Recognition of a GntR-type protein by a nanobody

The target was an HTH gntR-type domain-containing protein from Oscillospiraceae, and the binder was a 119-residue nanobody. All structures and effects on binding described here were computed, and none was tested by experiment.

Target sequence: MEYYSAEPRNDSTWGKSSSLHVYQMLRGSILTQKLAPGTRLTETAVAKDLCVSLTPVRQAFSMLATQGLLAVFPYRGTFVTILTKEYANDIISIRKVLEPLACDLAFEHLTPADADYLYLQCEMADIKAKSGNILASIDYDIRFHEFFFEKSNNALLLQVWDTMKNRVAFFQAGTKHIITSKVPLLVNRHGEMIRAVRQMDREALLAAMIAHLEITMCNAKLPSAREISYL

Starting design: QVQLVESGGGLVQAGGSLRLSCTASGRISSLTYIAWFRQAPGKEREFLATVDLDDDETYYMDSVKGRFTISRDKGKNTVYLQMDSLKPEDTAVYYCTAWNYKDPDDFYWGQGTQVTVSS

Predicted complex (target, then binder):
């Protein structure tokens, strides 16, 4: 019923921009939990609510399903994905391979000044979270990790990250909404990685990224797949 | 391709005020934020406050909140830091920085301006 609004007007003709607009509104609604986990969605209801045709809604549903934000069950319907311990573990296990690799490859292109950029991503994420702008907070957190993929000089590795980053955003949104108060500041949780970059210490950076990912999973209090039901 | 110039530093008594300026020139259209840092002798650089250049929203660290205020003159491409109720621990070199949060290579520093607060 209530959807996230991006505010920017659409200057394009109908077609691509309508599909992207629907996608962004639904994605924002899922990440802010205006559409709660496990909510059933139908293309016709969404099209009616947004005053758009079915075609852009189908395209948005397909993109969101491919990104793991919608769960599709033949003959039962389409639902907002529920973040379970099992799904979170799958996300983290992949990140524990990809992100240390990105850090290692990026190291050849890092300078101590990059620590200032990384620090500011964390401060802005914390600032946006404190102001209630959860989407912006998640985007800054994603930018922190994405930096190492961009600096890796490995275009294929960056493409692999692009396929994962909406799942990472979903993980971040799920954990931030479960922890409703006193979330540890992102600047503190990333502090060892920032320091390792400032000191140009490769081994410290790799160890800090792995430790960060392990602590992130340990702090997540999520239902098991056995505890949830899509209705 | 962006140059930042700070001015307005100096010596002031505790409890006094100063206004710092940061003027940007060059290819500034891609910048999304201007921020203030300071660095006291023997300490790491400390983030203080920032302004979002798209909507003029301002953000402050707790250490300066209520005492420092960012304002902007868009016509002069200048950001100000009004510093009130200054304390001796505010003594530092103050730096402005400007960046595009989506592009780490689009990140610039000014030369710094000294602020000294006497007790």
């Amino acid at each position: 019923m209530e959807y996230y609004s991006a505010e920017p007007r659409n200057d394009s003709t109908w077609g691509k921009s309508s599909s992207l607009h629907v996608y962004q509104m639904l994605r924002g609604s899922i990440l802010t939990q205006k559409l709660a986990p496990g909510t059933r969605l139908t293309e016709t209801a969404v099209a009616k609510d947004l005053c758009v045709s079915l075609t852009p809604v189908r395209q948005a549903f397909s993109m969101l399903a491919t990104q793991g934000l919608l769960a599709v069950f033949p003959y039962r319907g389409t639902f907002v994905t529920i973040l379970t311990k099992e799904y979170a573990n799958d996300i983290i296990s992949i990140r524990k391979v990809l992100e240390p690799l990105a850090c290692d490859l990026a190291f050849e292109h890092l300078t101590p000044a990059d620590a200032d950029y990384l620090y500011l991503q964390c401060e802005m994420a914390d600032i946006k979270a404190k102001s209630g702008n959860i989407l912006a907070s998640i985007d800054y957190d994603i930018r922190f990790h994405e930096f190492f993929f961009e600096k890796s000089n490995n275009a294929l590795l960056l493409q692999v990250w692009d396929t994962m980053k909406n799942r990472v955003a979903f993980f971040q949104a799920g954990t931030k909404h479960i922890i409703t108060s006193k979330v540890p500041l992102l600047v503190n949780r990333h502090g060892e990685m920032i320091r390792a970059v400032r000191q140009m210490d490769r081994e410290a950076l790799l160890a800090a990224m792995i430790a960060h990912l392990e602590i992130t999973m340990c702090n997540a209090k999520l239902p098991s797949a056995r505890e949830i039901s899509y209705l | 391709q962006v140059q930042l110039v700070e001015s307005g530093g100096g010596l002031v008594q505790a409890g006094g005020s100063l206004r710092l300026s940061c003027t940007a020139s060059g290819r500034i259209s891609s910048l999304t934020y201007i921020a203030w840092f300071r660095q006291a002798p023997g300490k790491e650089r400390e983030f203080l406050a920032t302004v979002d250049l798209d909507d003029d929203e301002t953000y402050y660290m707790d250490s300066v909140k209520g005492r420092f205020t960012i304002s902007r003159d868009k016509g002069k491409n200048t950001v100000y830091l009004q510093m009130d109720s200054l304390k001796p621990e505010d003594t530092a070199v103050y730096y402005c920085t400007a960046w595009n949060y989506k592009d780490p290579d689009d990140f610039y520093w000014g030369q710094g301006t000294q602020v000294t607060v006497s007790s």

Numbering is sequential along each chain and follows no antibody scheme. The starting design lay against a helical surface. Its Y33, F37, F47, Y59, W99 and F107 covered a hydrophobic patch around target L120, M124 and I127. In CDR3, the backbone of Y101 and K102 hydrogen-bonded to target Y117 and R143, and P104 rested on target Y117 and F147. Salt bridges joined binder R45 and D105 to target D116 and K151, respectively. Each variant was made from and compared with the best design so far, called the template.

1. The variant carrying Y101->G and F107->R in CDR3 was predicted to have far lower affinity. Y101 had lain against target Y140, and F107 against target D116 and L120. No reliable binding pose emerged. Losing aromatic packing and loosening the loop with glycine may both have contributed, but their effects could not be separated.

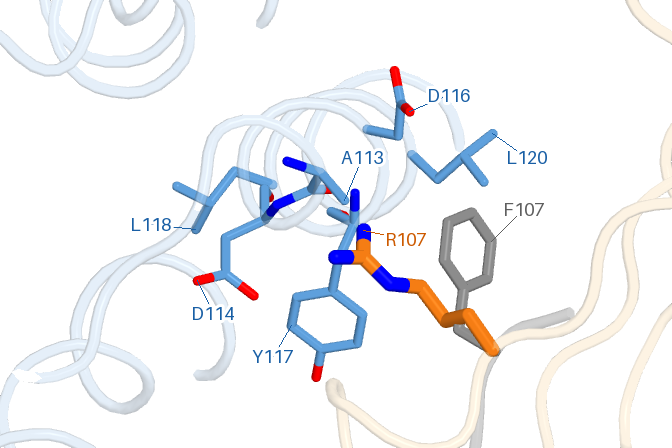
F107->R laid onto the earlier design's pose near target D116, Y117 and L120, with the old side chain gray, the new one orange and target residues blue. These views use one predicted model apiece and draw its polar contacts as dashes; the description keeps to bonds found in a majority of the models.

2. Applied together in CDR2, D52->N and Y59->L yielded a looser predicted binder. D52 had only grazed target K128, whereas Y59 had hydrogen-bonded to it and covered target M124 and I127. The variant could not be placed with confidence. Removing both a carboxylate and a hydroxyl may have left that lysine poorly partnered.

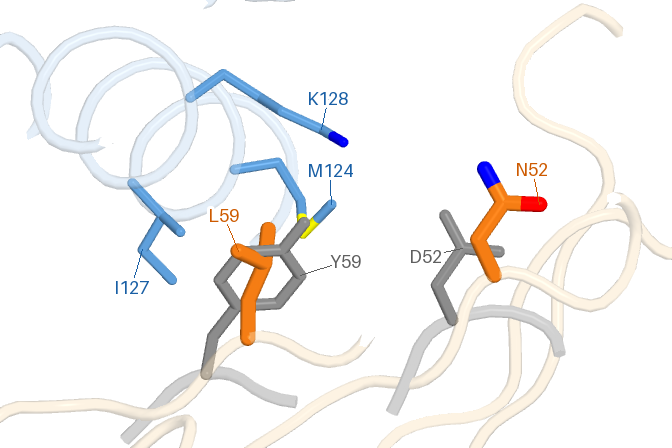
Y59->L and D52->N with target M124, I127 and K128.

3. Modelled affinity moved downward after W99->F in CDR3. The tryptophan had spanned target L120 and M124, and with phenylalanine the pose became uncertain. In this template, the smaller ring may have covered too little of the patch.

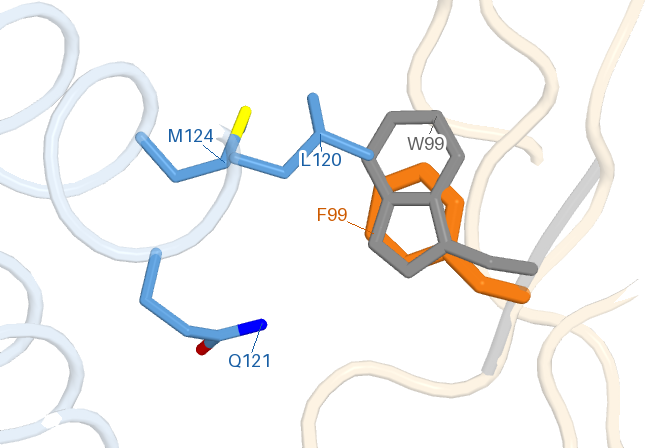
W99->F with target L120, Q121 and M124.

4. The CDR2 replacement D54->N was predicted to enhance affinity. D54 had made no persistent contact, while N54 brushed target R9. So faint a contact did not explain the gain, particularly as an acid would ordinarily suit arginine. This variant became the template.

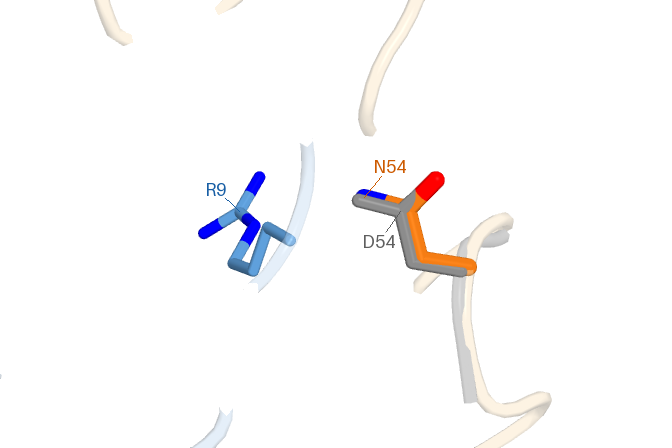
D54->N with target R9.

5. W99->I yielded a far looser binder in the prediction. The indole's contacts with target L120 and M124 gave way to an undefined pose. A short, branched side chain probably could not stand in for a broad, flat ring.

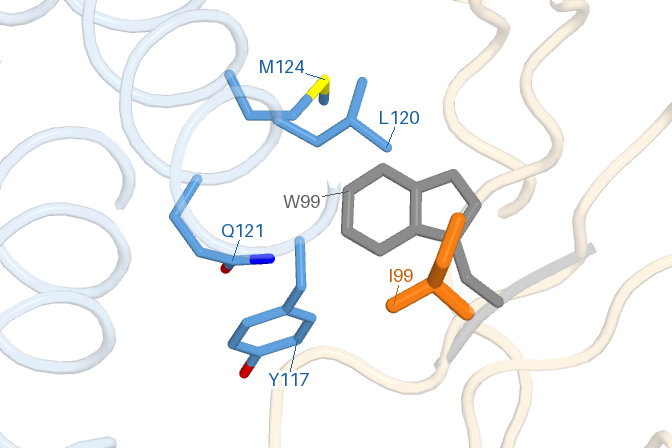
W99->I with target Y117, L120, Q121 and M124.

6. After W99->F, now in the template carrying N54, computed affinity fell sharply. Again no dependable pose was found, suggesting that this template also relied on the full indole over target L120 and M124.

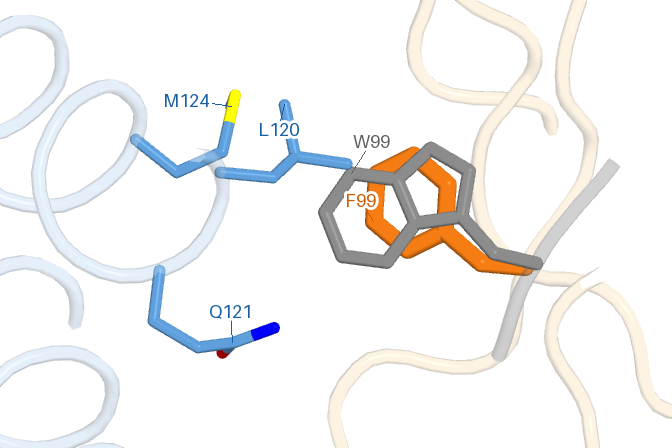
W99->F beside target L120, Q121 and M124.

7. Variant Y101->D was predicted to lower affinity greatly. Y101 had leaned on target Y140 and R143 while its backbone hydrogen-bonded to target Y117, Q121 and R143. The variant had no convincing pose, despite offering a charge complementary to the arginine. The ring may have both supplied packing and positioned the backbone.

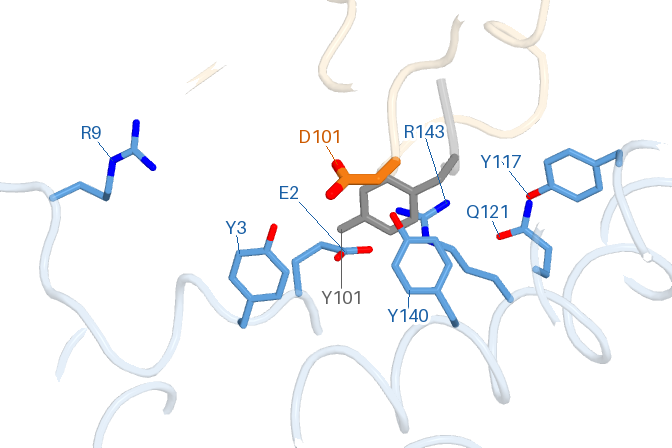
Y101->D with target residues including Y117, Q121, Y140 and R143.

8. D103->P in CDR3 gave a much looser modelled binder. D103 had only skimmed target Y117 and R143, too little to explain why no reliable pose remained. Proline restricts the backbone and lacks an amide hydrogen, so placing one beside binder P104 may have distorted the loop.

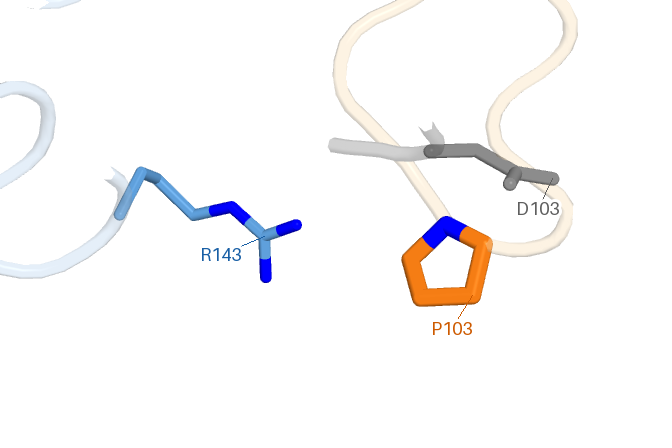
D103->P laid onto the earlier design's pose near target R143.

9. With T32->D in CDR1 and F107->V in CDR3, predicted affinity declined. T32 had lacked a regular partner, and D32 just reached target R9. V107 kept the phenylalanine's contact with target Y117 but lost target D116 and L120. Binder M61 also left target E123, and Y101 lost its backbone bond to target Q121. Thinner packing was a plausible cause, though neither replacement was tested alone.

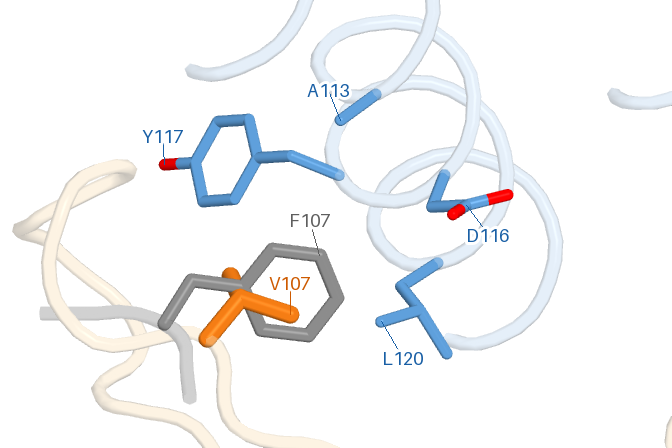
F107->V with target A113, D116, Y117 and L120.

10. The CDR3 variant D105->M was computed to be strongly affinity-lowering. D105 had formed a salt bridge with target K151, which neutral methionine could not reproduce, and the pose became uncertain. The charge pair probably helped to secure the loop.

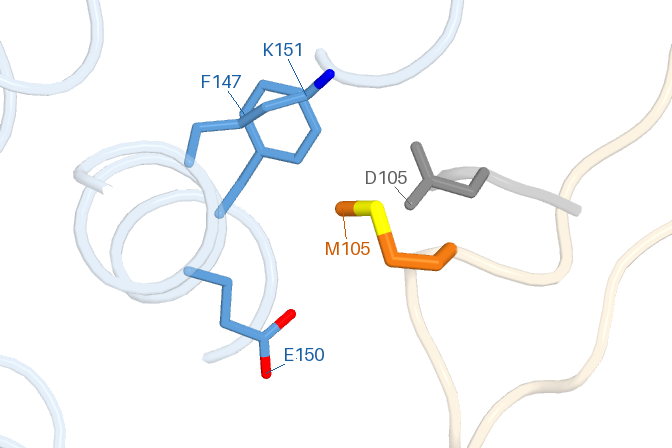
D105->M with target F147, E150 and K151.

11. D103->N combined with F107->V yielded a tighter predicted binder. N103 retained a light touch on target Y117 but none on target R143. V107 gave up target D116 while keeping target Y117 and L120, both suitable partners for a hydrophobic side chain. In the framework, F37 gained contact with target Y119, and W109 a hydrogen bond to target D116. Meanwhile, binder F47 left target L120, and Y59 left target M124. The interface appeared to have resettled, an effect attributable only to the pair, and both replacements entered the template.

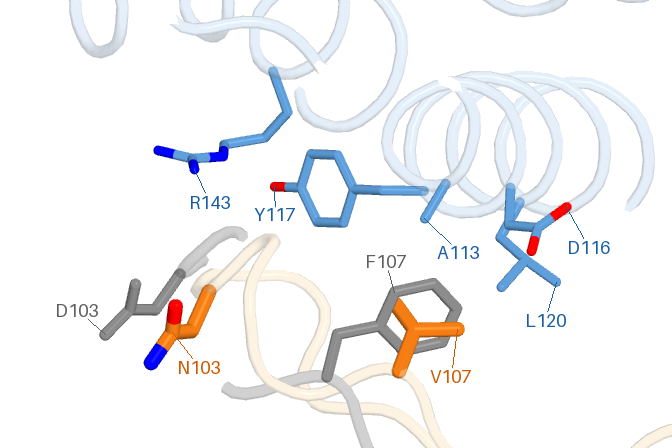
F107->V and D103->N with target D116, Y117, L120 and R143.

12. After W99->F in this new template, modelled affinity moved neither appreciably up nor down. F99 covered target L120 and M124 as tryptophan had. Binder R45 gained a salt bridge to target D116 but also approached the like charge of target R198. The altered CDR3 may have made the smaller ring tolerable. The template kept W99.

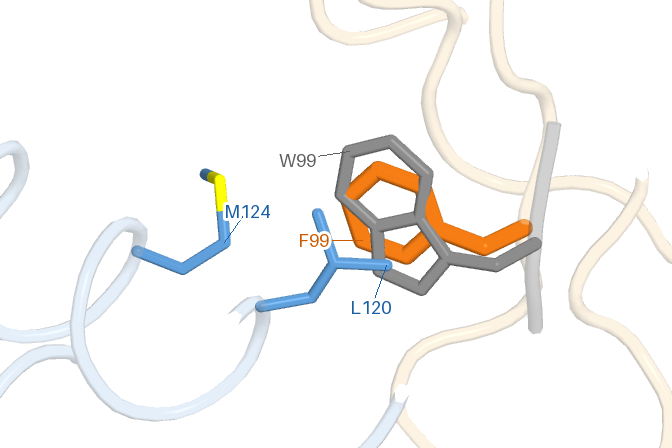
W99->F with target L120 and M124.

13. Variant I34->M in CDR1 was predicted to raise affinity. Neither side chain made lasting contact with the target, so any benefit was presumably indirect, perhaps through the positioning of neighboring Y33. M34 was carried forward.

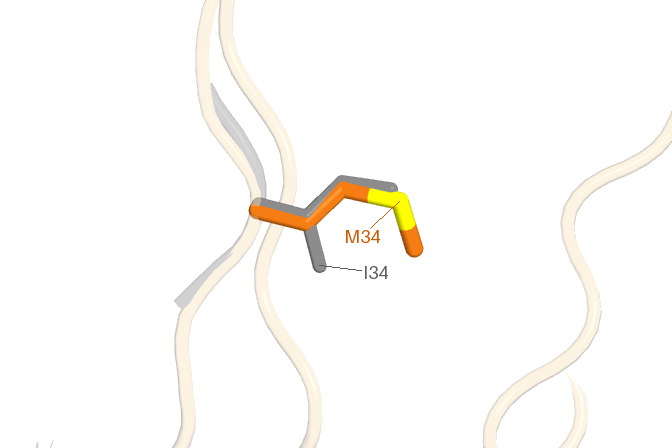
I34->M, with no target residue close enough to be drawn.

14. Together, Y59->W in CDR2 and K102->Y in CDR3 produced a far looser predicted binder. Y59 had touched target I127 and hydrogen-bonded to target K128, while K102 had lain along target R143 despite their like charges. No trustworthy pose was obtained. Added bulk at either site, or loss of the hydroxyl at position 59, could have been responsible.

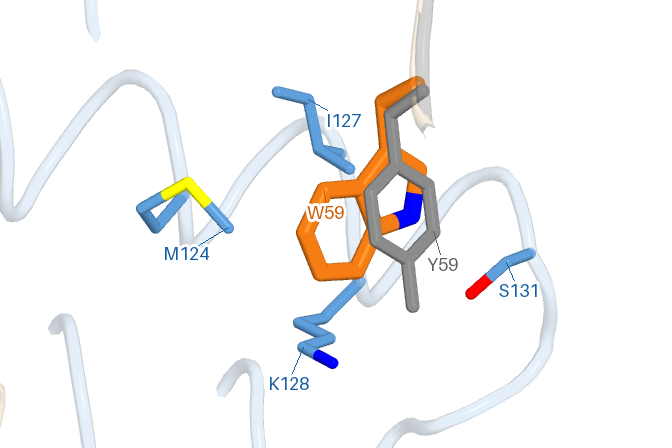
Y59->W laid onto the earlier design's pose near target M124, I127, K128 and S131.

15. Computed affinity dropped steeply after K102->E. Reversing the charge beside target R143 might have been expected to help, yet the variant found no settled pose. Packing by the lysine's long aliphatic stem, or its influence on loop shape, may have mattered more than the repulsion.

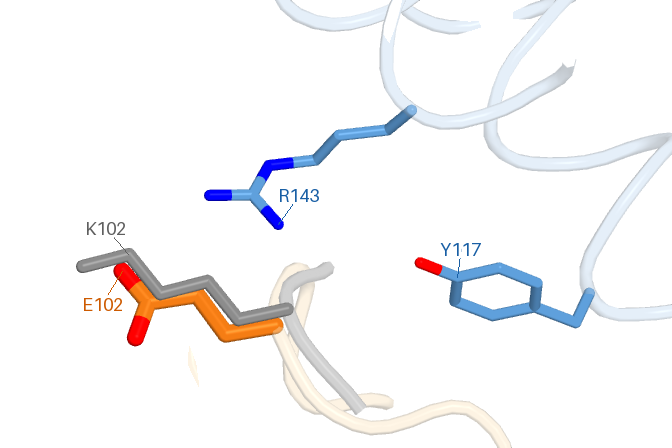
K102->E laid onto the earlier design's pose near target Y117 and R143.

16. The variant with Y33->T in CDR1 and N103->M in CDR3 was predicted to bind much more weakly. Y33 had covered target M124 and Y140 and hydrogen-bonded to the latter, whereas N103 had merely grazed target Y117. The variant's pose was unresolved. Loss of the tyrosine seemed the likelier cause, but the pairing left this open.

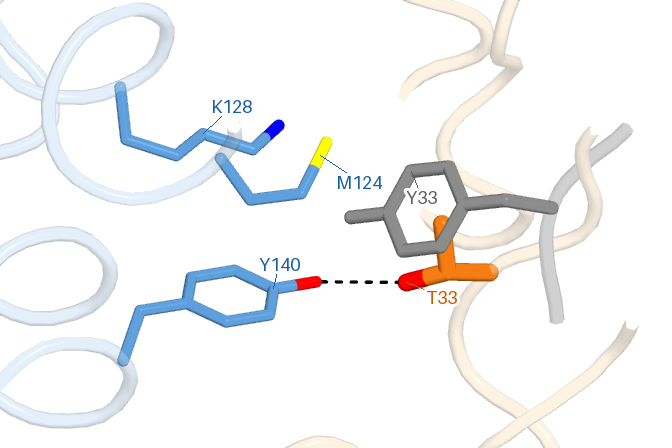
Y33->T with target M124, K128 and Y140.

The best design overall was variant 13, which carried I34->M, D54->N, D103->N and F107->V. It had a confidently modelled interface and was predicted to bind far better than the starting design.

Final design: QVQLVESGGGLVQAGGSLRLSCTASGRISSLTYMAWFRQAPGKEREFLATVDLNDDETYYMDSVKGRFTISRDKGKNTVYLQMDSLKPEDTAVYYCTAWNYKNPDDVYWGQGTQVTVSS

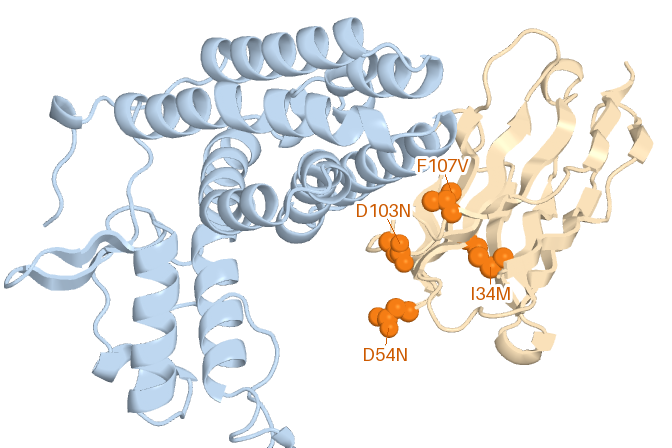
The final complex, with the target pale blue, the binder pale orange and side chains that differ from the start as orange spheres.

The predictions favored a binder that covered target L120, M124, I127 and Y140 with aromatic side chains: Y33, Y59, W99 and Y101 from the loops, supported by framework F37 and F47. Tryptophan was the safest choice at position 99, since phenylalanine matched it in only one template. Around this core, binder D52 and Y59 supplied polar partners for target K128, as W109 did for target D116. The predictions also favored keeping K102 and D105, although the latter's salt bridge was not among the final contacts. Gains came from positions with little or no contact, M34 and N54, and from V107 when paired with N103. The changes to avoid were stripping rings from the core, placing an acid at binder position 101 or 102, and introducing proline at 103.